# Side-chain replacements in a minibinder against a putative monodehydroascorbate reductase

The target is a putative monodehydroascorbate reductase (NADH) from Fabaceae, or possibly one domain of it.

Target sequence: MEGQEYLKKSKVIKIDSKKSWEHYISYATNQSYPVVVHFSAFWCVPSIQMNPFFQELASNYQDVLFLTLDVDEVKEIASKMEIKAIPTFLFLNGGTLVDKIVGANPDEIRKRVDHFIQSTPS

Starting binder sequence: SAMLRRAGRRYERIVAELRAAVRADDLAGVRRVLRDLSAAQSDVAAEIARLDVSDDEWEQVMAQNRSVTRRFIATLRTNPLARPFLEQFFGLN

Computed backbone of the complex, before any changes:
Amino acid sequence: MEGQEYLKKSKVIKIDSKKSWEHYISYATNQSYPVVVHFSAFWCVPSIQMNPFFQELASNYQDVLFLTLDVDEVKEIASKMEIKAIPTFLFLNGGTLVDKIVGANPDEIRKRVDHFIQSTPS
Amino acid sequence: SAMLRRAGRRYERIVAELRAAVRADDLAGVRRVLRDLSAAQSDVAAEIARLDVSDDEWEQVMAQNRSVTRRFIATLRTNPLARPFLEQFFGLN
């Protein structure tokens, strides 16, 4: 069912357009869901190798919306968010940037997700 | 810029090493070179984040990374024994 894709917060959602970005950011803002965004690129080995880890996070933290995008596919979003290093992970609450991690560091990202959830009661 | 020239020289060395390993059917060598590419890209990303480069400089970094990656993918595709690395390192089938 088409509606169930938007309700499955246990999987990473690929953002491939500005319209999709605005949809999911608005959804997360209205539902008060924390958001973690993985800014990736097909040409960046470290970011591609983070994909299984990011999927694991989505499976373990179902109260968080996990988004991924390729900066070459959605250049407008990457530019607007001032992304100039890949991979970059943005942490959003209510549409507001609250944390940013540059680089492929799974242990640090997991720690920050844990802290993020404890700081954003549902 | 000096950062772009250093990254370019590093990438050229890594591409040459990949080609040599692929021609020799040296799969352990291919894996090592792919790890070297990953490390190089991580180092460049860290340097860019520290330097807060201009939009134009960032576009040049992205172009450089696209070029080295396309060359890697093309080189790996020439040797059937190296094809599993396409999925492992680049997420390609």

All structures and outcomes here are computed predictions, untested by experiment.

## Step 1: W58Y

Problem: The starting binder is the first template. Its Trp58, in helix 3, hydrogen-bonds to the backbone of target Ile83 and lies against Lys84, Ala85 and Ile86. What does the replacement W58Y do?

Solution: The modelled interaction gets weaker. Tyrosine keeps only the contact with target Lys84, probably because its single ring cannot cover the same surface or reproduce the indole's hydrogen bond.

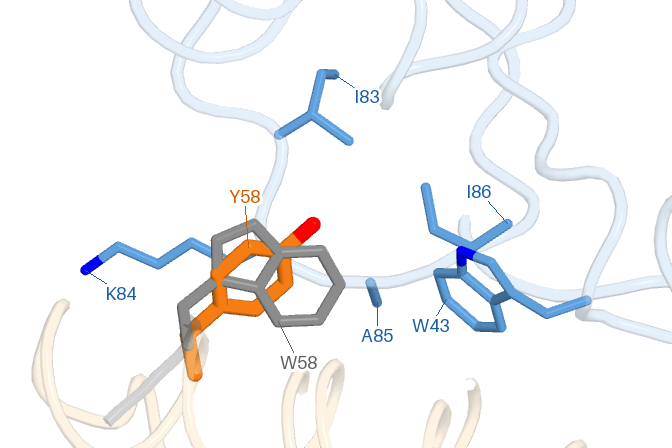
W58Y beside target Trp43 and Ile83 to Ile86, with the old side chain gray, the new one orange and target residues blue. The close-ups each come from a single predicted structure, whose polar contacts are dashed; some don't hold up in repeat predictions, and the text doesn't count them.

## Step 2: Q41M and G91D

Problem: Binder Gln41, in helix 2, hydrogen-bonds to the backbone of target Trp43 and Val45 and touches Cys44 and Pro46. Binder Gly91, in a loop, grazes target Ile48. What follows from Q41M with G91D?

Solution: The pair makes the modelled interaction much weaker. Methionine rests on target Cys44, Val45 and Pro46 without hydrogen bonds, while aspartate stays peripheral. Losing the glutamine amide is a plausible cause, though the two replacements are not separated.

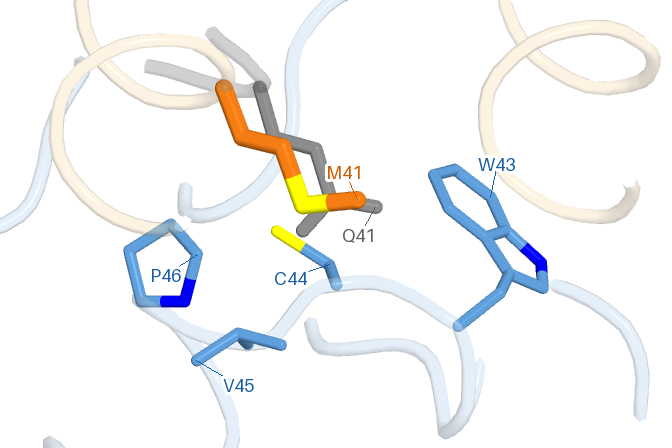
Q41M with target Trp43, Cys44, Val45 and Pro46.

## Step 3: S38W

Problem: Binder Ser38, in helix 2, sits against target Val45 and Pro46. How does S38W fare?

Solution: The modelled interaction becomes far weaker. The binder cannot be placed reliably, so its new contacts are unknown. An indole may simply be too large to fit against this target helix.

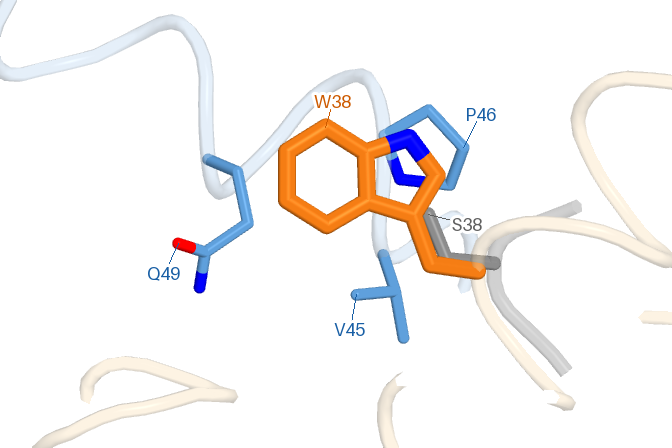
S38W near target Val45, Pro46 and Gln49.

## Step 4: N65L

Problem: Binder Asn65, in helix 3, rests against target Trp43. What happens with the similarly sized but nonpolar replacement N65L?

Solution: A weaker modelled interaction results. Leucine still meets target Trp43, but binder Val53 loses its backbone hydrogen bond to target Lys84, and binder Trp58 shifts its bond from target Ile83 to Lys84. A polar amide here may help seat helix 3.

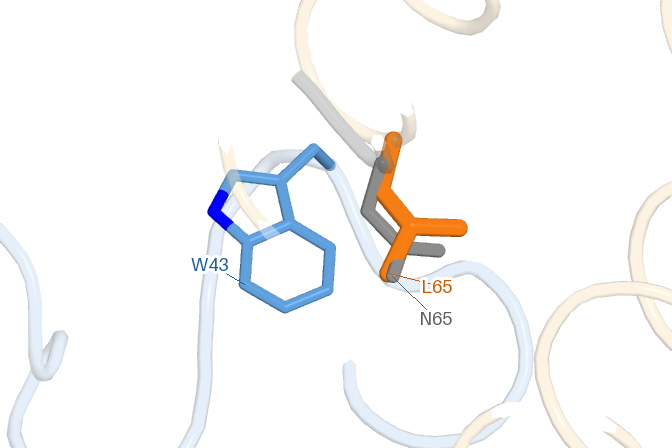
N65L next to target Trp43.

## Step 5: D55W and R66G

Problem: In binder helix 3, Asp55 forms a salt bridge with target Lys84. Binder Arg66 forms another with target Asp72 and lies along Phe42 and Trp43. What is the effect of D55W with R66G?

Solution: Together they weaken the modelled interaction. The new tryptophan touches target Ser79, Glu82 and Lys84, while glycine hardly reaches the aromatic pair. Both original salt bridges disappear, and a new one from binder Asp52 to target Lys84 apparently does not compensate. Neither replacement can be blamed alone.

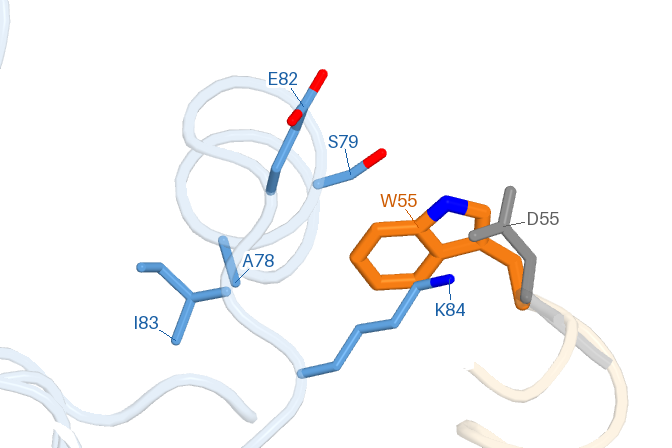
D55W with target Ser79, Glu82, Lys84 and their neighbors.

## Step 6: A49K

Problem: Binder Ala49, in helix 2, makes only glancing contact with target Ala85 and Val102. What does A49K do?

Solution: The modelled interaction gets much weaker. Lysine lies against target Val102, and binder Trp58 loses its hydrogen bond to target Ile83. A long, charged side chain probably suits this nonpolar patch poorly.

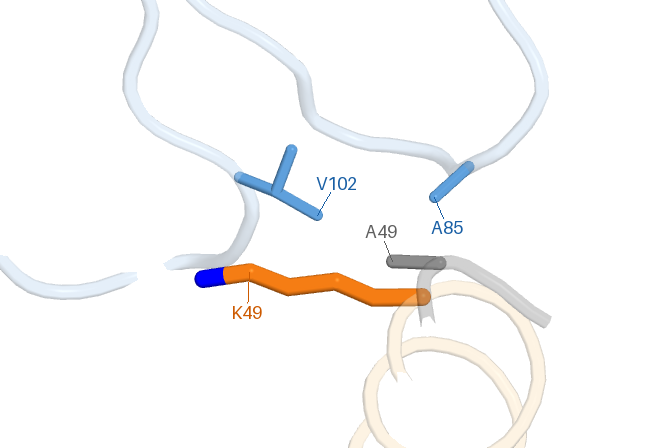
A49K beside target Ala85 and Val102.

## Step 7: G91V

Problem: Gly91, in the binder's last loop, just brushes target Ile48. How does G91V compare with the template?

Solution: Its modelled interaction is weaker. Valine finds no lasting contact, and binder Ser38, Gln41 and Trp58 each lose some of their hold on the target. Glycine may permit a loop shape that valine strains.

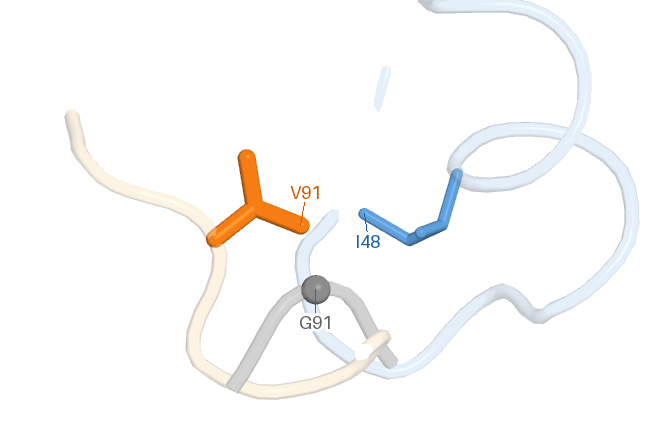
G91V with target Ile48.

## Step 8: S38F and A49F

Problem: Binder Ser38 touches target Val45 and Pro46, and binder Ala49 skims target Ala85 and Val102. What happens when S38F and A49F put rings at both positions?

Solution: The modelled interaction is far weaker, and no dependable binding arrangement emerges. Crowding at binder position 38 would agree with step 3, but A49F may also contribute.

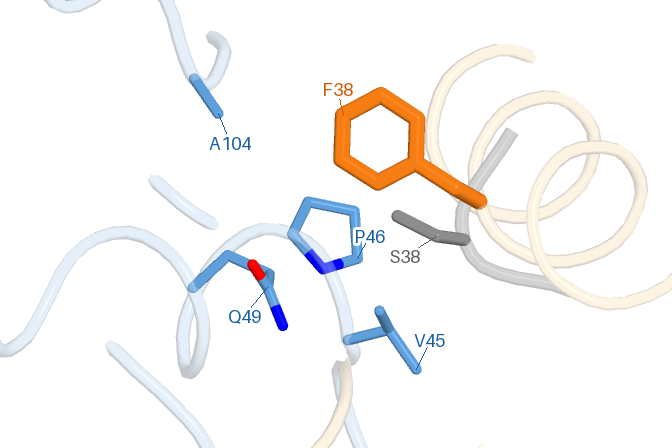
S38F near target Val45, Pro46, Gln49 and Ala104.

## Step 9: Q88E

Problem: Binder Gln88, in helix 4, only just reaches target Gln49. What does adding a negative charge through Q88E do?

Solution: The modelled interaction gets stronger, and Q88E enters the template. Glutamate is equally marginal against target Gln49, and binder Thr69 loses contact with target Phe42, so the contacts do not explain the gain.

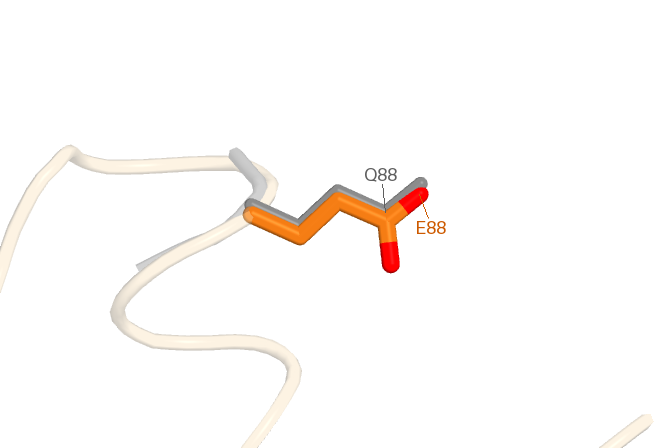
Q88E, with no target residue near enough to be drawn.

## Step 10: Q41K

Problem: Binder Gln41 hydrogen-bonds to the target backbone at Trp43 and Val45 while touching Cys44 and Pro46. What is the result of Q41K?

Solution: This replacement greatly weakens the modelled interaction and leaves the binder's placement uncertain. An amide both donates and accepts hydrogen bonds, whereas lysine only donates and carries a charge that is costly to bury. Either difference could matter here.

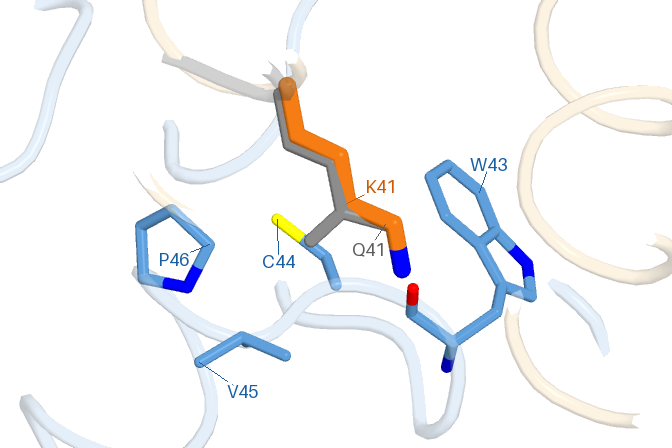
Q41K laid onto the template's pose, with target Trp43 to Pro46.

## Step 11: E88L and F89V

Problem: In binder helix 4, Glu88 grazes target Gln49, and the adjacent binder Phe89 covers target Val45 and Gln49. How do E88L and F89V fare together?

Solution: A much weaker modelled interaction follows. Leucine has no persistent partner, and valine scarcely reaches target Val45 and Ile48. The lost aromatic packing is a likely factor, although the favorable glutamate disappears too.

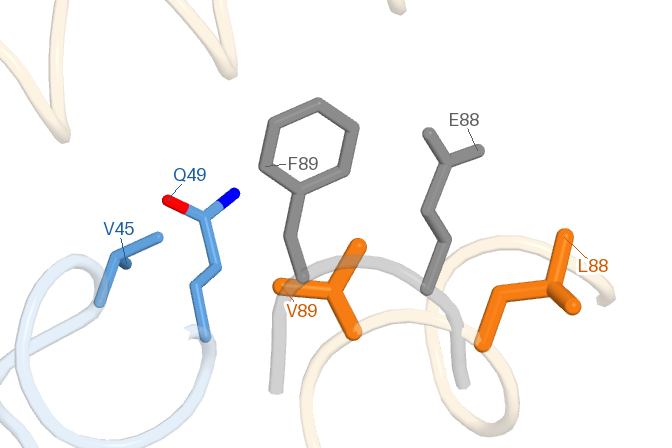
F89V and E88L with target Val45 and Gln49.

## Step 12: N65Q

Problem: Binder Asn65 lies against target Trp43. What happens when N65Q lengthens it by one methylene group?

Solution: The modelled interaction strengthens, so the template now carries N65Q and Q88E. Glutamine contacts the same target tryptophan. Given the leucine result, it may offer a better reach while preserving a useful amide, though the contacts show no difference.

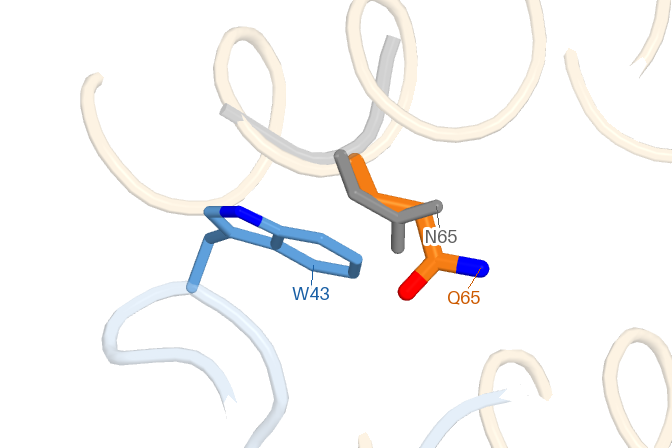
N65Q beside target Trp43.

## Step 13: I48A

Problem: Binder Ile48, in helix 2, leans on target Lys84 and Ala85. What does trimming it with I48A do?

Solution: The modelled interaction is about the same, and the template keeps isoleucine. Alanine only brushes target Lys84, suggesting that the larger side chain's packing adds little.

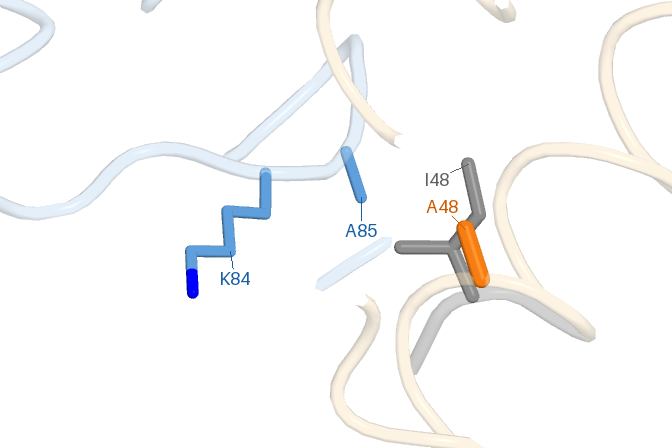
I48A with target Lys84 and Ala85.

## Step 14: S38A

Problem: Binder Ser38 meets target Val45 and Pro46. What follows when S38A removes its hydroxyl?

Solution: Little changes in the modelled interaction, and serine stays. Alanine touches the same target residues. Taken with the aromatic variants, this suggests that small size matters more here than polarity.

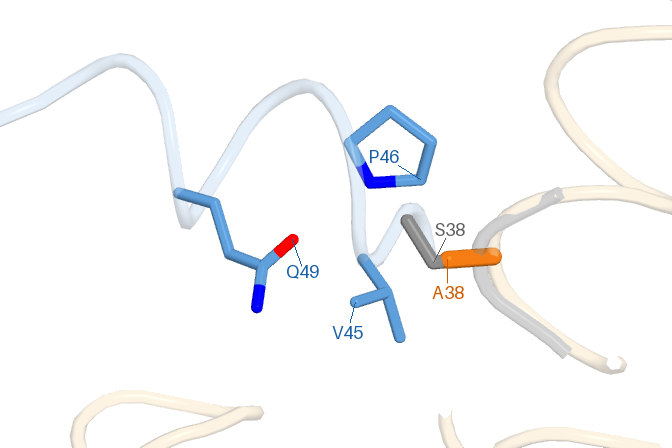
S38A near target Val45, Pro46 and Gln49.

## Step 15: A45I

Problem: Binder Ala45, in helix 2, lightly contacts target Ala85, Ile86 and Val102. How does A45I fare?

Solution: The modelled interaction gets far weaker. Isoleucine presses against target Ala85 and Ile86, but binder Gln41 loses contact with target Cys44, and binder Trp58 with target Ile86. Its branching close to the backbone may disturb these neighbors.

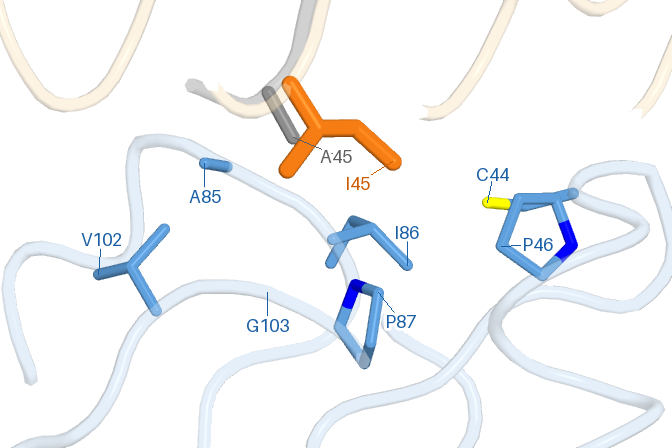
A45I among target residues including Cys44, Ala85, Ile86 and Val102.

## Step 16: I48S and T69S

Problem: Binder Ile48 touches target Lys84 and Ala85. Binder Thr69, in helix 3, rests on target Trp43 and hydrogen-bonds to its backbone. What do I48S and T69S do together?

Solution: They make the modelled interaction stronger, and both join the template. Binder Ser48 gains a hydrogen bond to the backbone of target Lys84, while binder Ser69 preserves the threonine's contacts. The new bond could explain the gain, but neither replacement is tested alone.

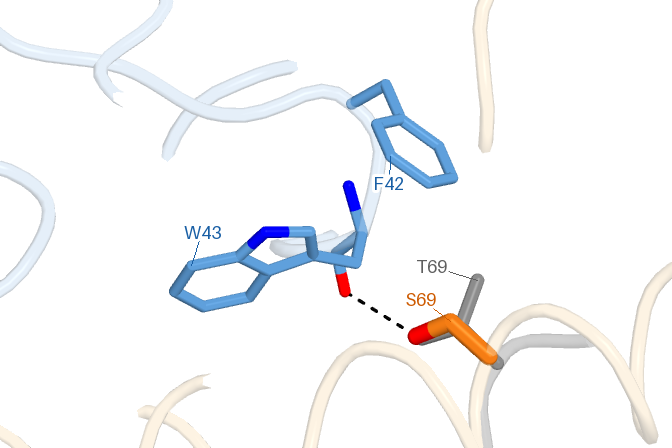
T69S beside target Phe42 and Trp43.

## Step 17: S69A

Problem: Binder Ser69 touches target Trp43 and hydrogen-bonds to its backbone. What is the effect of S69A?

Solution: The modelled interaction stays roughly level, and the template retains serine. Alanine keeps the packing without the hydrogen bond, which therefore seems to contribute little.

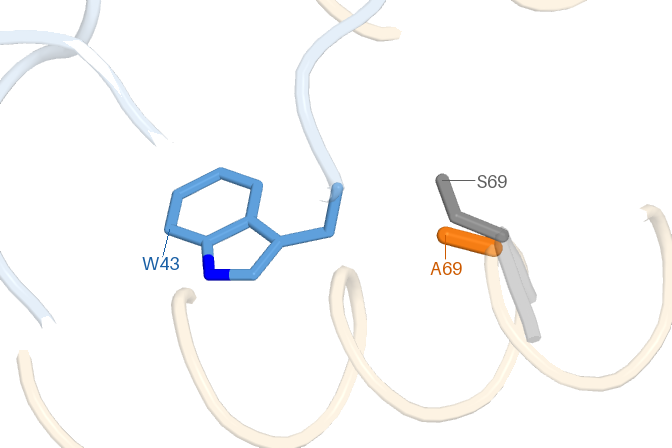
S69A next to target Trp43.

## Step 18: Q65W

Problem: Binder Gln65 sits against target Trp43. What does Q65W do?

Solution: It leaves the modelled interaction much weaker. The indole reaches target Trp43, Cys44 and Ile86, and binder Ile73 and Leu92 now meet target Phe42. However, binder Ser48 loses its bond to target Lys84, and binder Met62 leaves target Trp43. The bulk probably pushes the binder into a poorer fit.

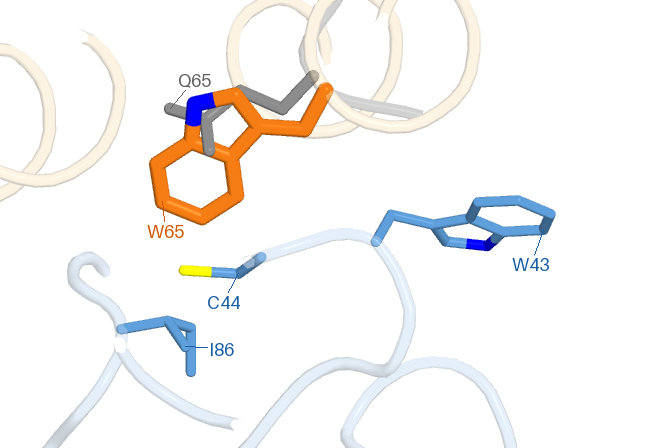
Q65W with target Trp43, Cys44 and Ile86.

## Step 19: A45F

Problem: Binder Ala45 lies just within reach of target Ala85, Ile86 and Val102. What happens with A45F?

Solution: The modelled interaction is essentially unchanged, so alanine remains. The ring contacts target Trp43, Cys44, Ala85 and Ile86, while binder Ala49, Val53 and Trp58 lose some packing. Gains and losses may cancel, and size alone cannot explain the isoleucine result.

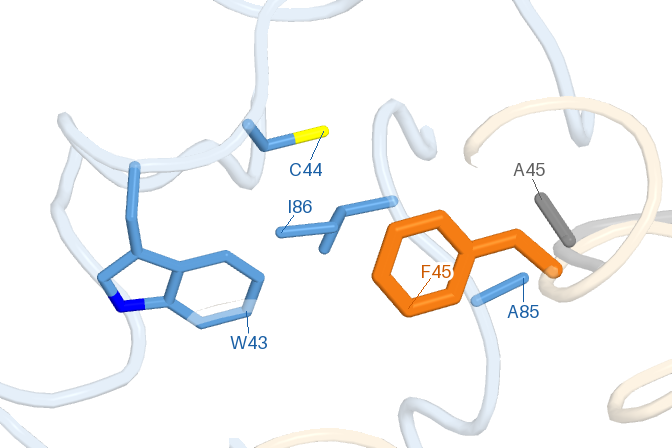
A45F among target Trp43, Cys44, Ala85 and Ile86.

## The final design

The best design is the template from step 16, carrying I48S, N65Q, T69S and Q88E. Its modelled interaction is far stronger than that of the starting binder, and its interface is predicted with confidence.

Final binder sequence: SAMLRRAGRRYERIVAELRAAVRADDLAGVRRVLRDLSAAQSDVAAESARLDVSDDEWEQVMAQQRSVSRRFIATLRTNPLARPFLEEFFGLN

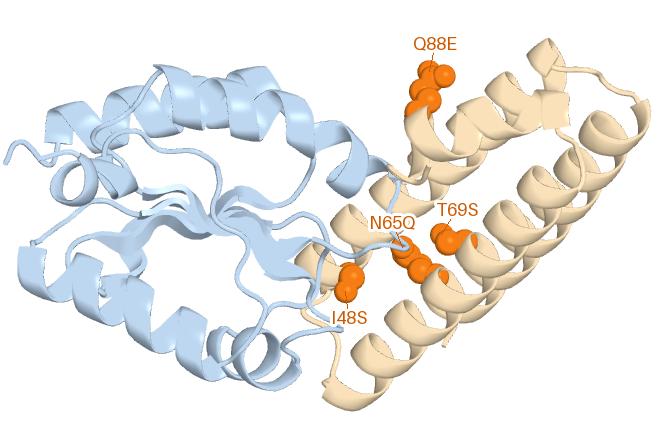
The final complex, with the target pale blue, the binder pale orange and side chains that differ from the start as orange spheres.

## What this target wants from a binder

The predictions favor a binder that grips two target stretches, Phe42 to Pro46 and Ile83 to Ile86, through close packing and hydrogen bonds to the backbone. Binder Gln41 supplies an amide for the first stretch, and binder Trp58 an indole for the second.

Around target Trp43, they favor glutamine at binder position 65 and a small residue at 69, whose hydroxyl appears optional. Binder position 38 suits serine or alanine. Binder Ser48 is favored in combination with Ser69, and Glu88 helps without a clear contact to explain it. The binder's Phe89 and its salt-bridging Asp55 and Arg66 seem worth keeping, though that evidence comes from paired replacements.

On the binder, the predictions disfavor large rings at 38 and 65, leucine at 65, lysine at 41 or 49, tyrosine at 58 and valine at 91. Position 45 tolerates alanine or phenylalanine but not isoleucine. In these variants, extra contact brings no predicted benefit when it costs neighboring residues their hold on the two target stretches.